# A helical minibinder against an Rrf2 family regulator

The binder covered a largely nonpolar surface of an Rrf2 family transcriptional regulator from a Phycisphaerae bacterium. This surface ran along a helix near the target's C terminus and took in the tail beyond it, a loop before it and the start of the chain. The 89-residue minibinder met it mainly with its first two helices.

Target sequence: MMVSRNAQLAIASLIELAKSERRMSATEVAEASGLSQPSVAKILSSLRQGSFIVSVPGPGGGFALSREASAISIYEICLFFEMQTAMPDSCAITCGCTEDEPCKIHLALRDVESLRETTLRDITIETLLPA

Starting binder sequence: GPRRRRARSRLAFFIALEMIIEMFRKDAPREEQEEFAEILERLVDADPARRFEYLLELLDIHEEFRGGGSREFRRLRRELRRAARALRR

Predicted starting complex, target first:
Amino acid sequence: MMVSRNAQLAIASLIELAKSERRMSATEVAEASGLSQPSVAKILSSLRQGSFIVSVPGPGGGFALSREASAISIYEICLFFEMQTAMPDSCAITCGCTEDEPCKIHLALRDVESLRETTLRDITIETLLPA
Amino acid sequence: GPRRRRARSRLAFFIALEMIIEMFRKDAPREEQEEFAEILERLVDADPARRFEYLLELLDIHEEFRGGGSREFRRLRRELRRAARALRR
């Protein structure tokens, strides 16, 4: 799984938090991103569990990044949500292959994952911010 | 800036690739699997500017073996063509 729906929601939410000079509520993030408030609230809860963001209760509270936007890579966001999904360890294509006898599509998908990792490690929330 | 445009393009590329791979059925005929694999390997080796073109080739395989595409499929194809043209500028 490369860039899941949850990872996409997380990236959009983190971009809004990175753009803001102040903490934002889940409602504010949803309004700024154009995403549904329930979806954003769920994603922010997950991001807090992953230590990507911090929250402060009460008036003037809300969510903010836990570290610099330049220190949050897209790869680590994707990996975090991928690990929360208990996915079976199986070939994406039914071909009768095994780890000992991988088929052409299995090998190709492995090479794609290597490219994904190297590329997405080089992309951070900071590099996705608008000019 | 060019750095941010490149980053967004690369992220969009992997999002589109994931969608295409998920459209690819696990029970696909061996011929379809082998064609898909060949294009994926060329995509991996390709210059980044040309990778969106390989996504279009993957969609062509899917359409060839499945018959006409869905509305979602046609929308993705249009977006990929737009992205590929933008990278050539």

All structures and changes in binding came from computation, not experiment. Each design was made from, and compared with, the parent sequence, meaning the best binder up to that point. Substitutions were always in the binder.

## The first helix and the target's chain ends

The first design changed A to F at position 7, where the alanine rested against target I123. The modelled interface was essentially unchanged, and the parent sequence was kept. The phenylalanine retained that contact and also reached target T127, so the site apparently had room for a ring but no need of one.

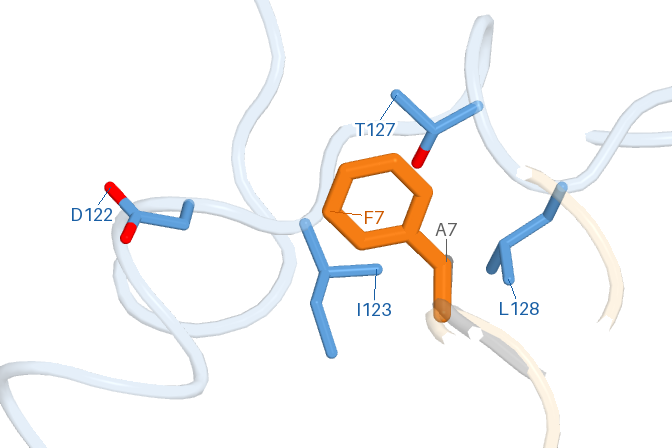
A to F at position 7 near target I123 and T127, with the old side chain gray, the new one orange and target residues blue. These views use one predicted model apiece and draw its polar contacts as dashes; the text goes by what most predictions agree on, which may be fewer bonds.

Farther along the helix came E to G at position 18. The glutamate had lain against target M1, M2 and V3 and formed a hydrogen bond to the backbone of V3. The modelled interface improved, and this design became the parent sequence. Glycine only grazed target M1 and M2. Burying a carboxylate among nonpolar groups strips it of water, which may have cost more than the hydrogen bond repaid.

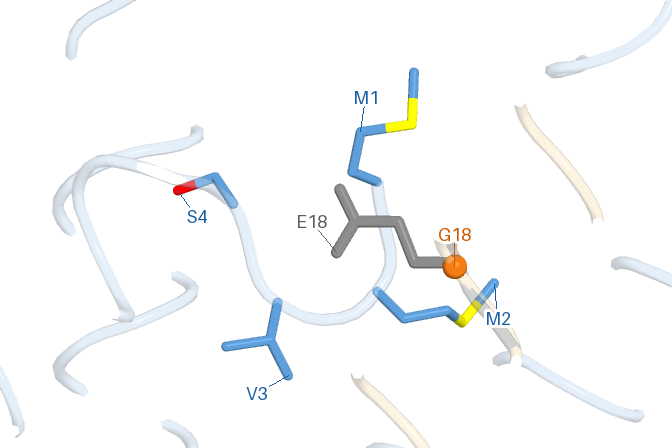
E to G at position 18, beside target M1, M2, V3 and S4.

## Side chains near target K104, V112 and L115

The next design, E to D at position 38, shortened a second-helix residue that had no steady target contact in the parent sequence. It made no real difference to the modelled interface and was not kept. The aspartate formed a salt bridge with target K104, but such pairs often contribute little when exposed to water.

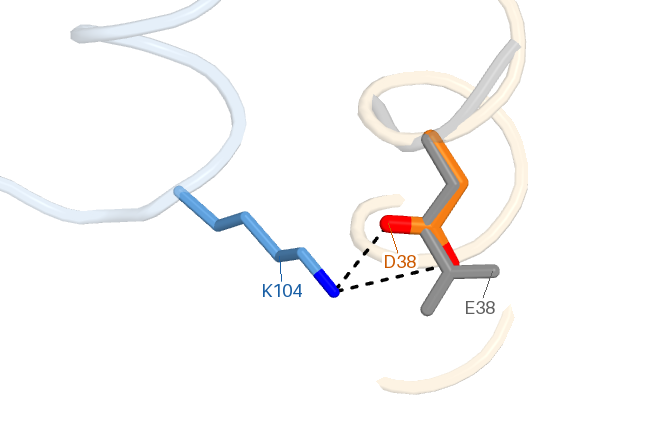
E to D at position 38, with target K104.

L to K at position 17 replaced a first-helix leucine that only brushed target M2 and V112. The modelled interface deteriorated sharply, and the design was discarded. No reliable bound arrangement was predicted, leaving no new contacts to read. The leucine may have supported the binder's own helix packing, or lain somewhere too nonpolar for a charge.

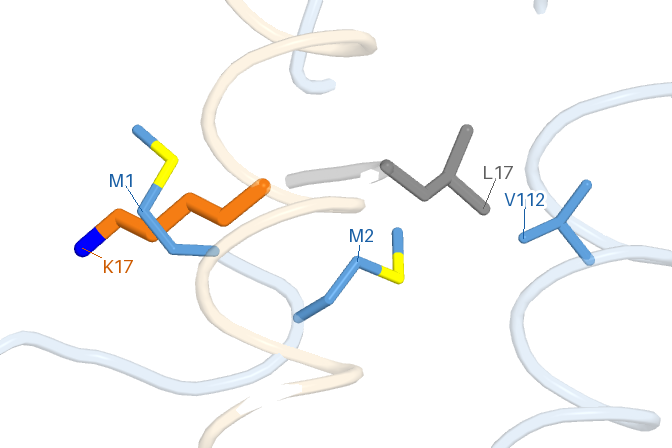
L to K at position 17, laid onto the parent's pose near target M1, M2 and V112.

In the second helix, L to Q at position 43 altered a residue in faint contact with target L115. Here the modelled interface deteriorated, so the parent sequence stood. Glutamine touched L115 just as lightly, but binder L40 lost contact with target V112, and binder E41 stopped resting on target A108. A polar group here may have unsettled the seating of the helix.

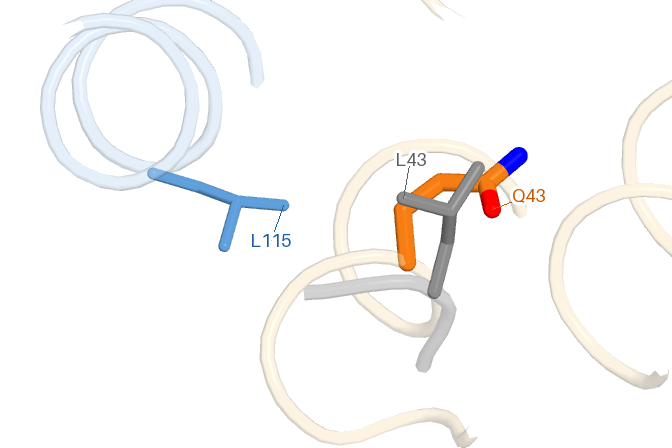
L to Q at position 43, with target L115.

## The nonpolar face of the first helix

The leucine exchanged in L to I at position 11 had sat against target V3, I11 and L128. The modelled interface held level, and the substitution was set aside. Isoleucine kept target L128 but traded the other partners for target I74 and I123. The pocket seemed to accept either shape of aliphatic side chain.

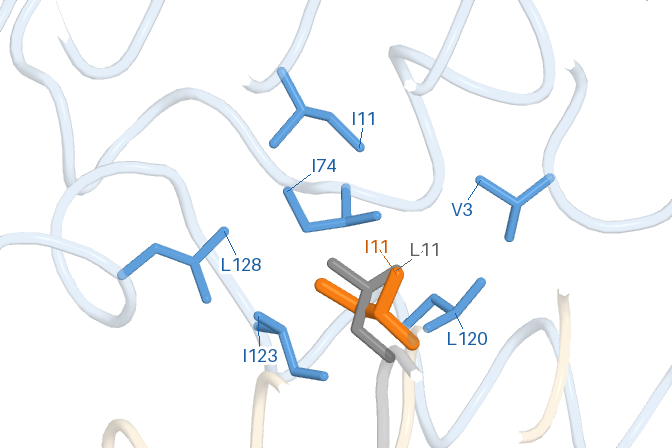
L to I at position 11, among target V3, I11, I74, L120, I123 and L128.

One design combined F to K at position 14 with V to I at position 44. The phenylalanine had nestled among target M2, L115, R116, T119 and L120, while the second-helix valine touched target D111 and V112. A large deterioration of the modelled interface followed, and neither substitution was kept. The binder had no dependable predicted placement. Putting a charge in place of a well-enclosed ring was the likelier cause, although the pairing left this unproven.

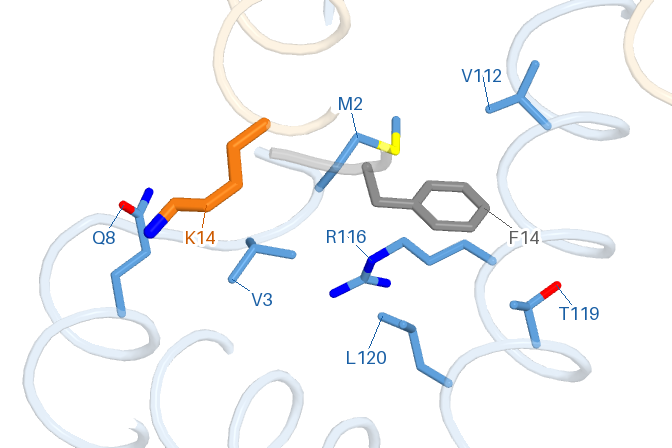
F to K at position 14, laid onto the parent's pose among target M2, V112, R116, T119 and L120.

At the end of the first helix, F to Q at position 24 removed a ring that leaned on target I93. The modelled interface neither improved nor deteriorated, leaving the parent sequence in place. Glutamine leaned on the same loop residue, suggesting that this contact did not require an aromatic group.

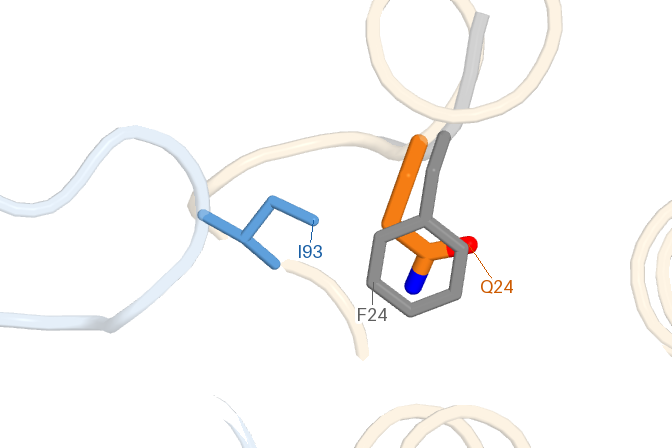
F to Q at position 24, with target I93.

I to M at position 15 concerned an isoleucine lying against target V3 and Q8. With the modelled interface about the same, the design was not adopted. Methionine, more flexible but still nonpolar, kept both partners and probably filled the space equally well.

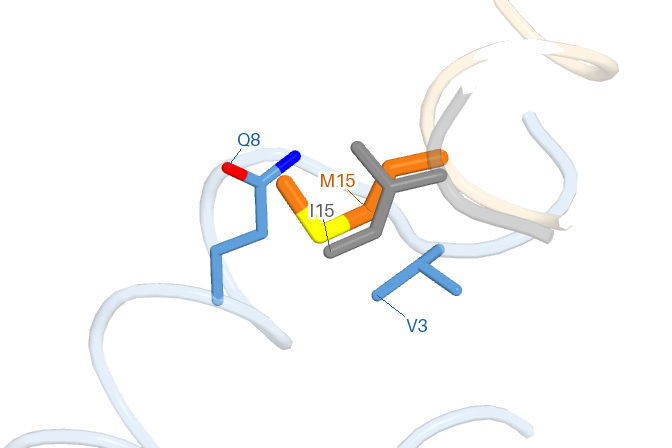
I to M at position 15, with target V3 and Q8.

## The second helix along target A108 and D111

G to V at position 18 was paired with E to N at position 41. The glycine had skimmed target M1 and M2, and the glutamate had rested on target A108 and D111, close to the latter's like charge. The modelled interface deteriorated, and the pair was dropped. Valine pressed against both methionines, whereas asparagine hardly reached A108 or D111. Crowding at position 18 would fit the earlier result with glycine, but weaker packing at position 41 could also have been responsible.

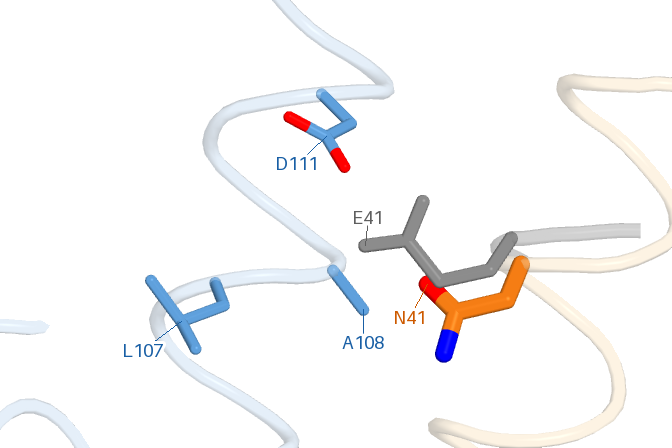
E to N at position 41, near target L107, A108 and D111.

L to F at position 40 enlarged a side chain seated on target A108, L109 and V112. This left the modelled interface much as it was, and the parent sequence stayed. The ring kept those partners and added target I105, while binder E41 lost its packing against target A108 and D111. Gains and losses may have cancelled.

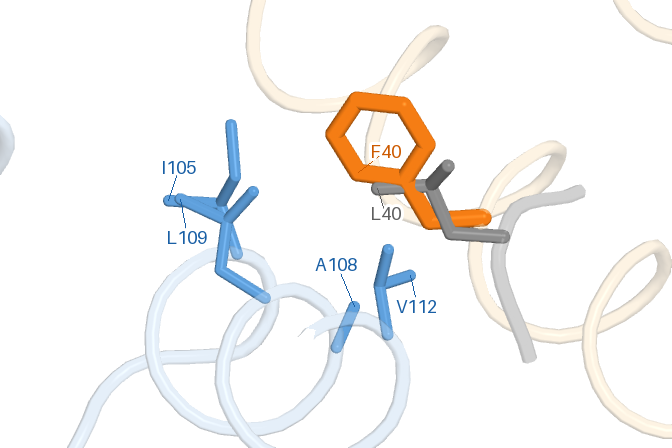
L to F at position 40, with target I105, A108, L109 and V112.

L to I at position 11 then returned, together with V to P at position 44. The leucine had contacted target V3, I11 and L128, and the valine target D111 and V112. The modelled interface improved, and both substitutions entered the parent sequence. Isoleucine again met target I74, I123 and L128, while proline only brushed target D111 and L115. Binder E41 was no longer near the like charge of D111, and binder R25 gained a hydrogen bond to the backbone of target A92.

Since the isoleucine alone had been neutral, the gain probably needed the proline, by itself or in combination. Proline restricts the backbone and may have reseated the second helix. Relief of the charge repulsion seemed insufficient as an explanation, because it had also occurred with F40, without benefit.

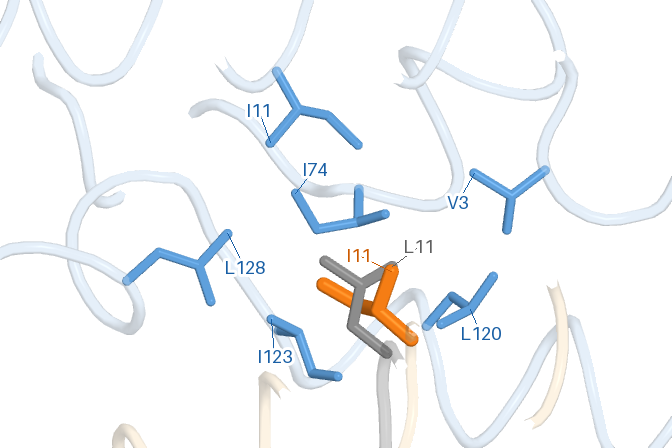
L to I at position 11 in the paired design, with target V3, I11, I74, L120, I123 and L128.

## The rim and center of the interface

I to F at position 20, in the first helix, came with E to D at position 34, in the second. Neither original residue had steady contact with the target. The modelled interface deteriorated, and the parent sequence was retained. The replacements made no steady contact either, so the contacts did not explain the loss. An effect on the binder's own fold was possible.

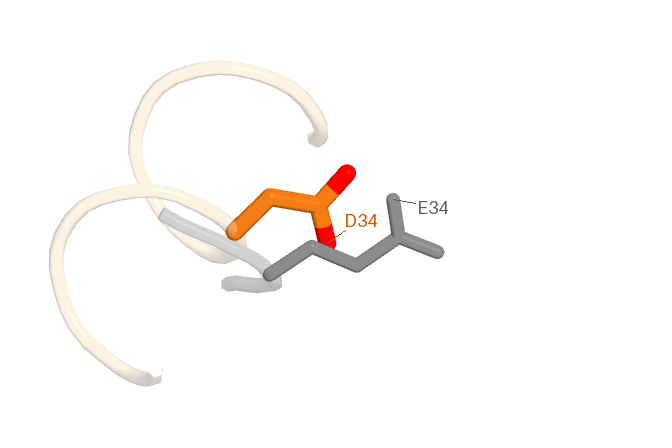
E to D at position 34, with no target residue close enough to be drawn.

Early in the second helix, Q to K at position 33 replaced a glutamine that lightly touched target I93, T94, C95 and I105. No clear change appeared in the modelled interface, and the lysine was not carried forward. It lay against target I93 and formed a hydrogen bond to the backbone of target T94, but binder R25 lost its hold on target A92. One attachment to the loop had apparently replaced another.

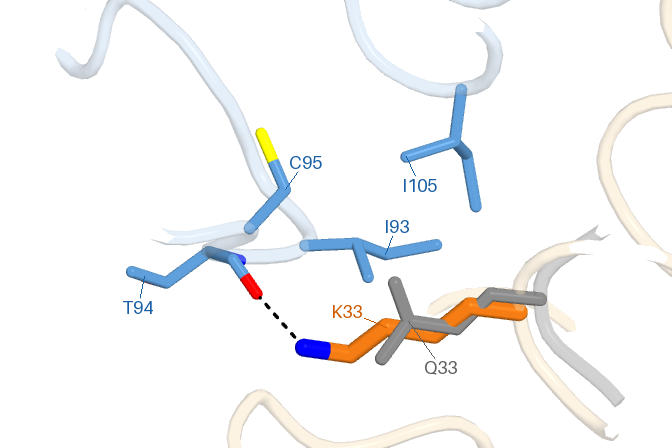
Q to K at position 33, with target I93, T94, C95 and I105.

Another design joined R to W at position 8 and F to Q at position 14. The arginine had just grazed target L128, whereas the phenylalanine contacted target M2, L115, R116, T119 and L120. The modelled interface deteriorated, and both substitutions were left behind. Tryptophan settled against target I15 and L128, but glutamine kept only target R116 and L120. Loss of the ring's broad packing was a plausible cause, though again it was not isolated.

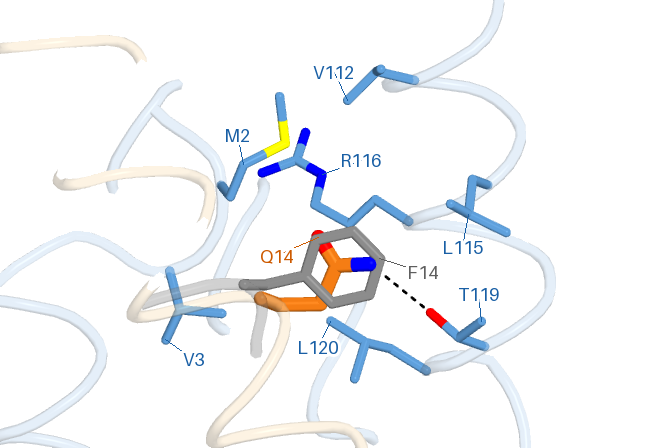
F to Q at position 14, among target M2, L115, R116, T119 and L120.

E to D at position 38 was tried again, now in a parent sequence whose glutamate formed a salt bridge with target K104. The modelled interface stayed about level, and the glutamate remained. Aspartate made the same bridge, so either acid appeared able to reach the lysine.

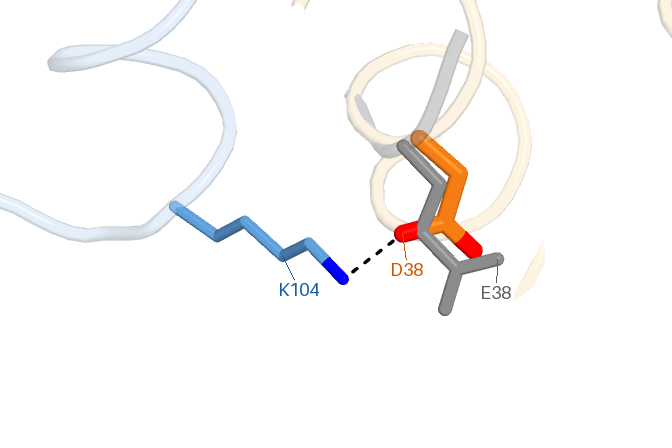
E to D at position 38 in the later parent sequence, with target K104.

E to D at position 34 was also combined with L to V at position 43. The glutamate had no steady target partner, and the leucine brushed target V112 and L115. The modelled interface showed no appreciable change, and the pair was not adopted. Aspartate faintly touched target K104, and valine grazed target L115. Valine's acceptance, set against the earlier glutamine, suggested that position 43 preferred a nonpolar group. The tolerated aspartate also cast suspicion on F20 in the earlier pair, without proving it responsible.

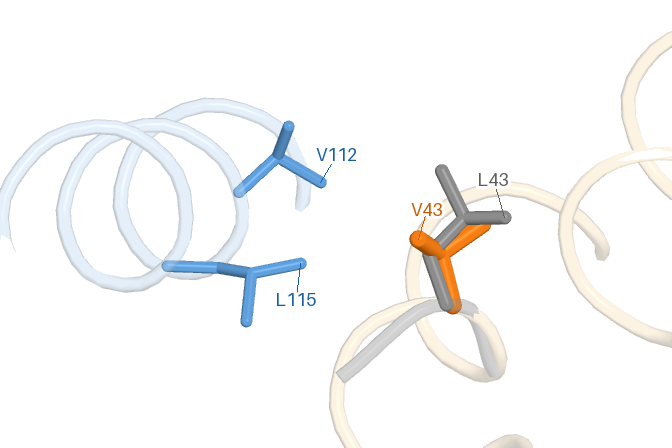
L to V at position 43, with target V112 and L115.

## The interface as a whole

The best design carried L to I at position 11, E to G at position 18 and V to P at position 44. Its modelled interface improved on that of the starting binder and was predicted with confidence.

Final binder sequence: GPRRRRARSRIAFFIALGMIIEMFRKDAPREEQEEFAEILERLPDADPARRFEYLLELLDIHEEFRGGGSREFRRLRRELRRAARALRR

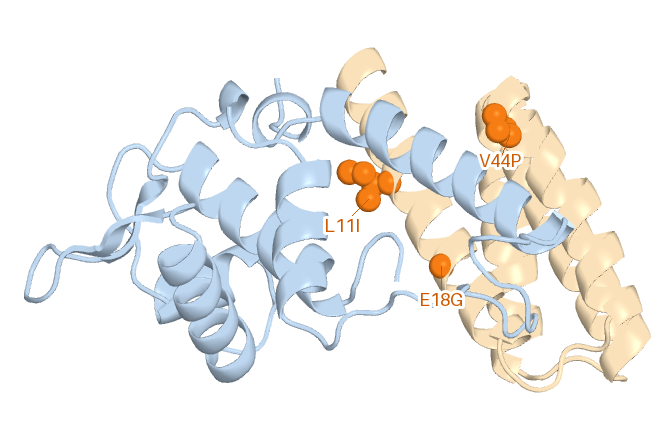
The final complex, with the target pale blue, the binder pale orange and side chains that differ from the start as orange spheres.

The predictions favored a nonpolar center. Binder F14 spanned target M2, L115, R116, T119 and L120, and binder I11 met target I74, I123 and L128. Position 15 accepted isoleucine or methionine against target V3 and Q8, and position 40 accepted leucine or phenylalanine against target A108, L109 and V112. Binder I21 and F36, never varied, extended this packing to target M1, L109, I93 and I105.

At the rim, binder R4 and R25 formed hydrogen bonds to the target backbone, and either acid at position 38 could pair with target K104. Extra contacts from positions 7 and 33 brought no predicted gain.

The predictions also favored glycine at position 18, beside the target's N terminus, and proline at position 44 in company with isoleucine at position 11. They argued against lysine at position 17 and glutamine at position 43, although both sites touched the target only lightly. On the less certain evidence of paired substitutions, they discouraged a bulky ring at position 20 and any polar or charged replacement for binder F14.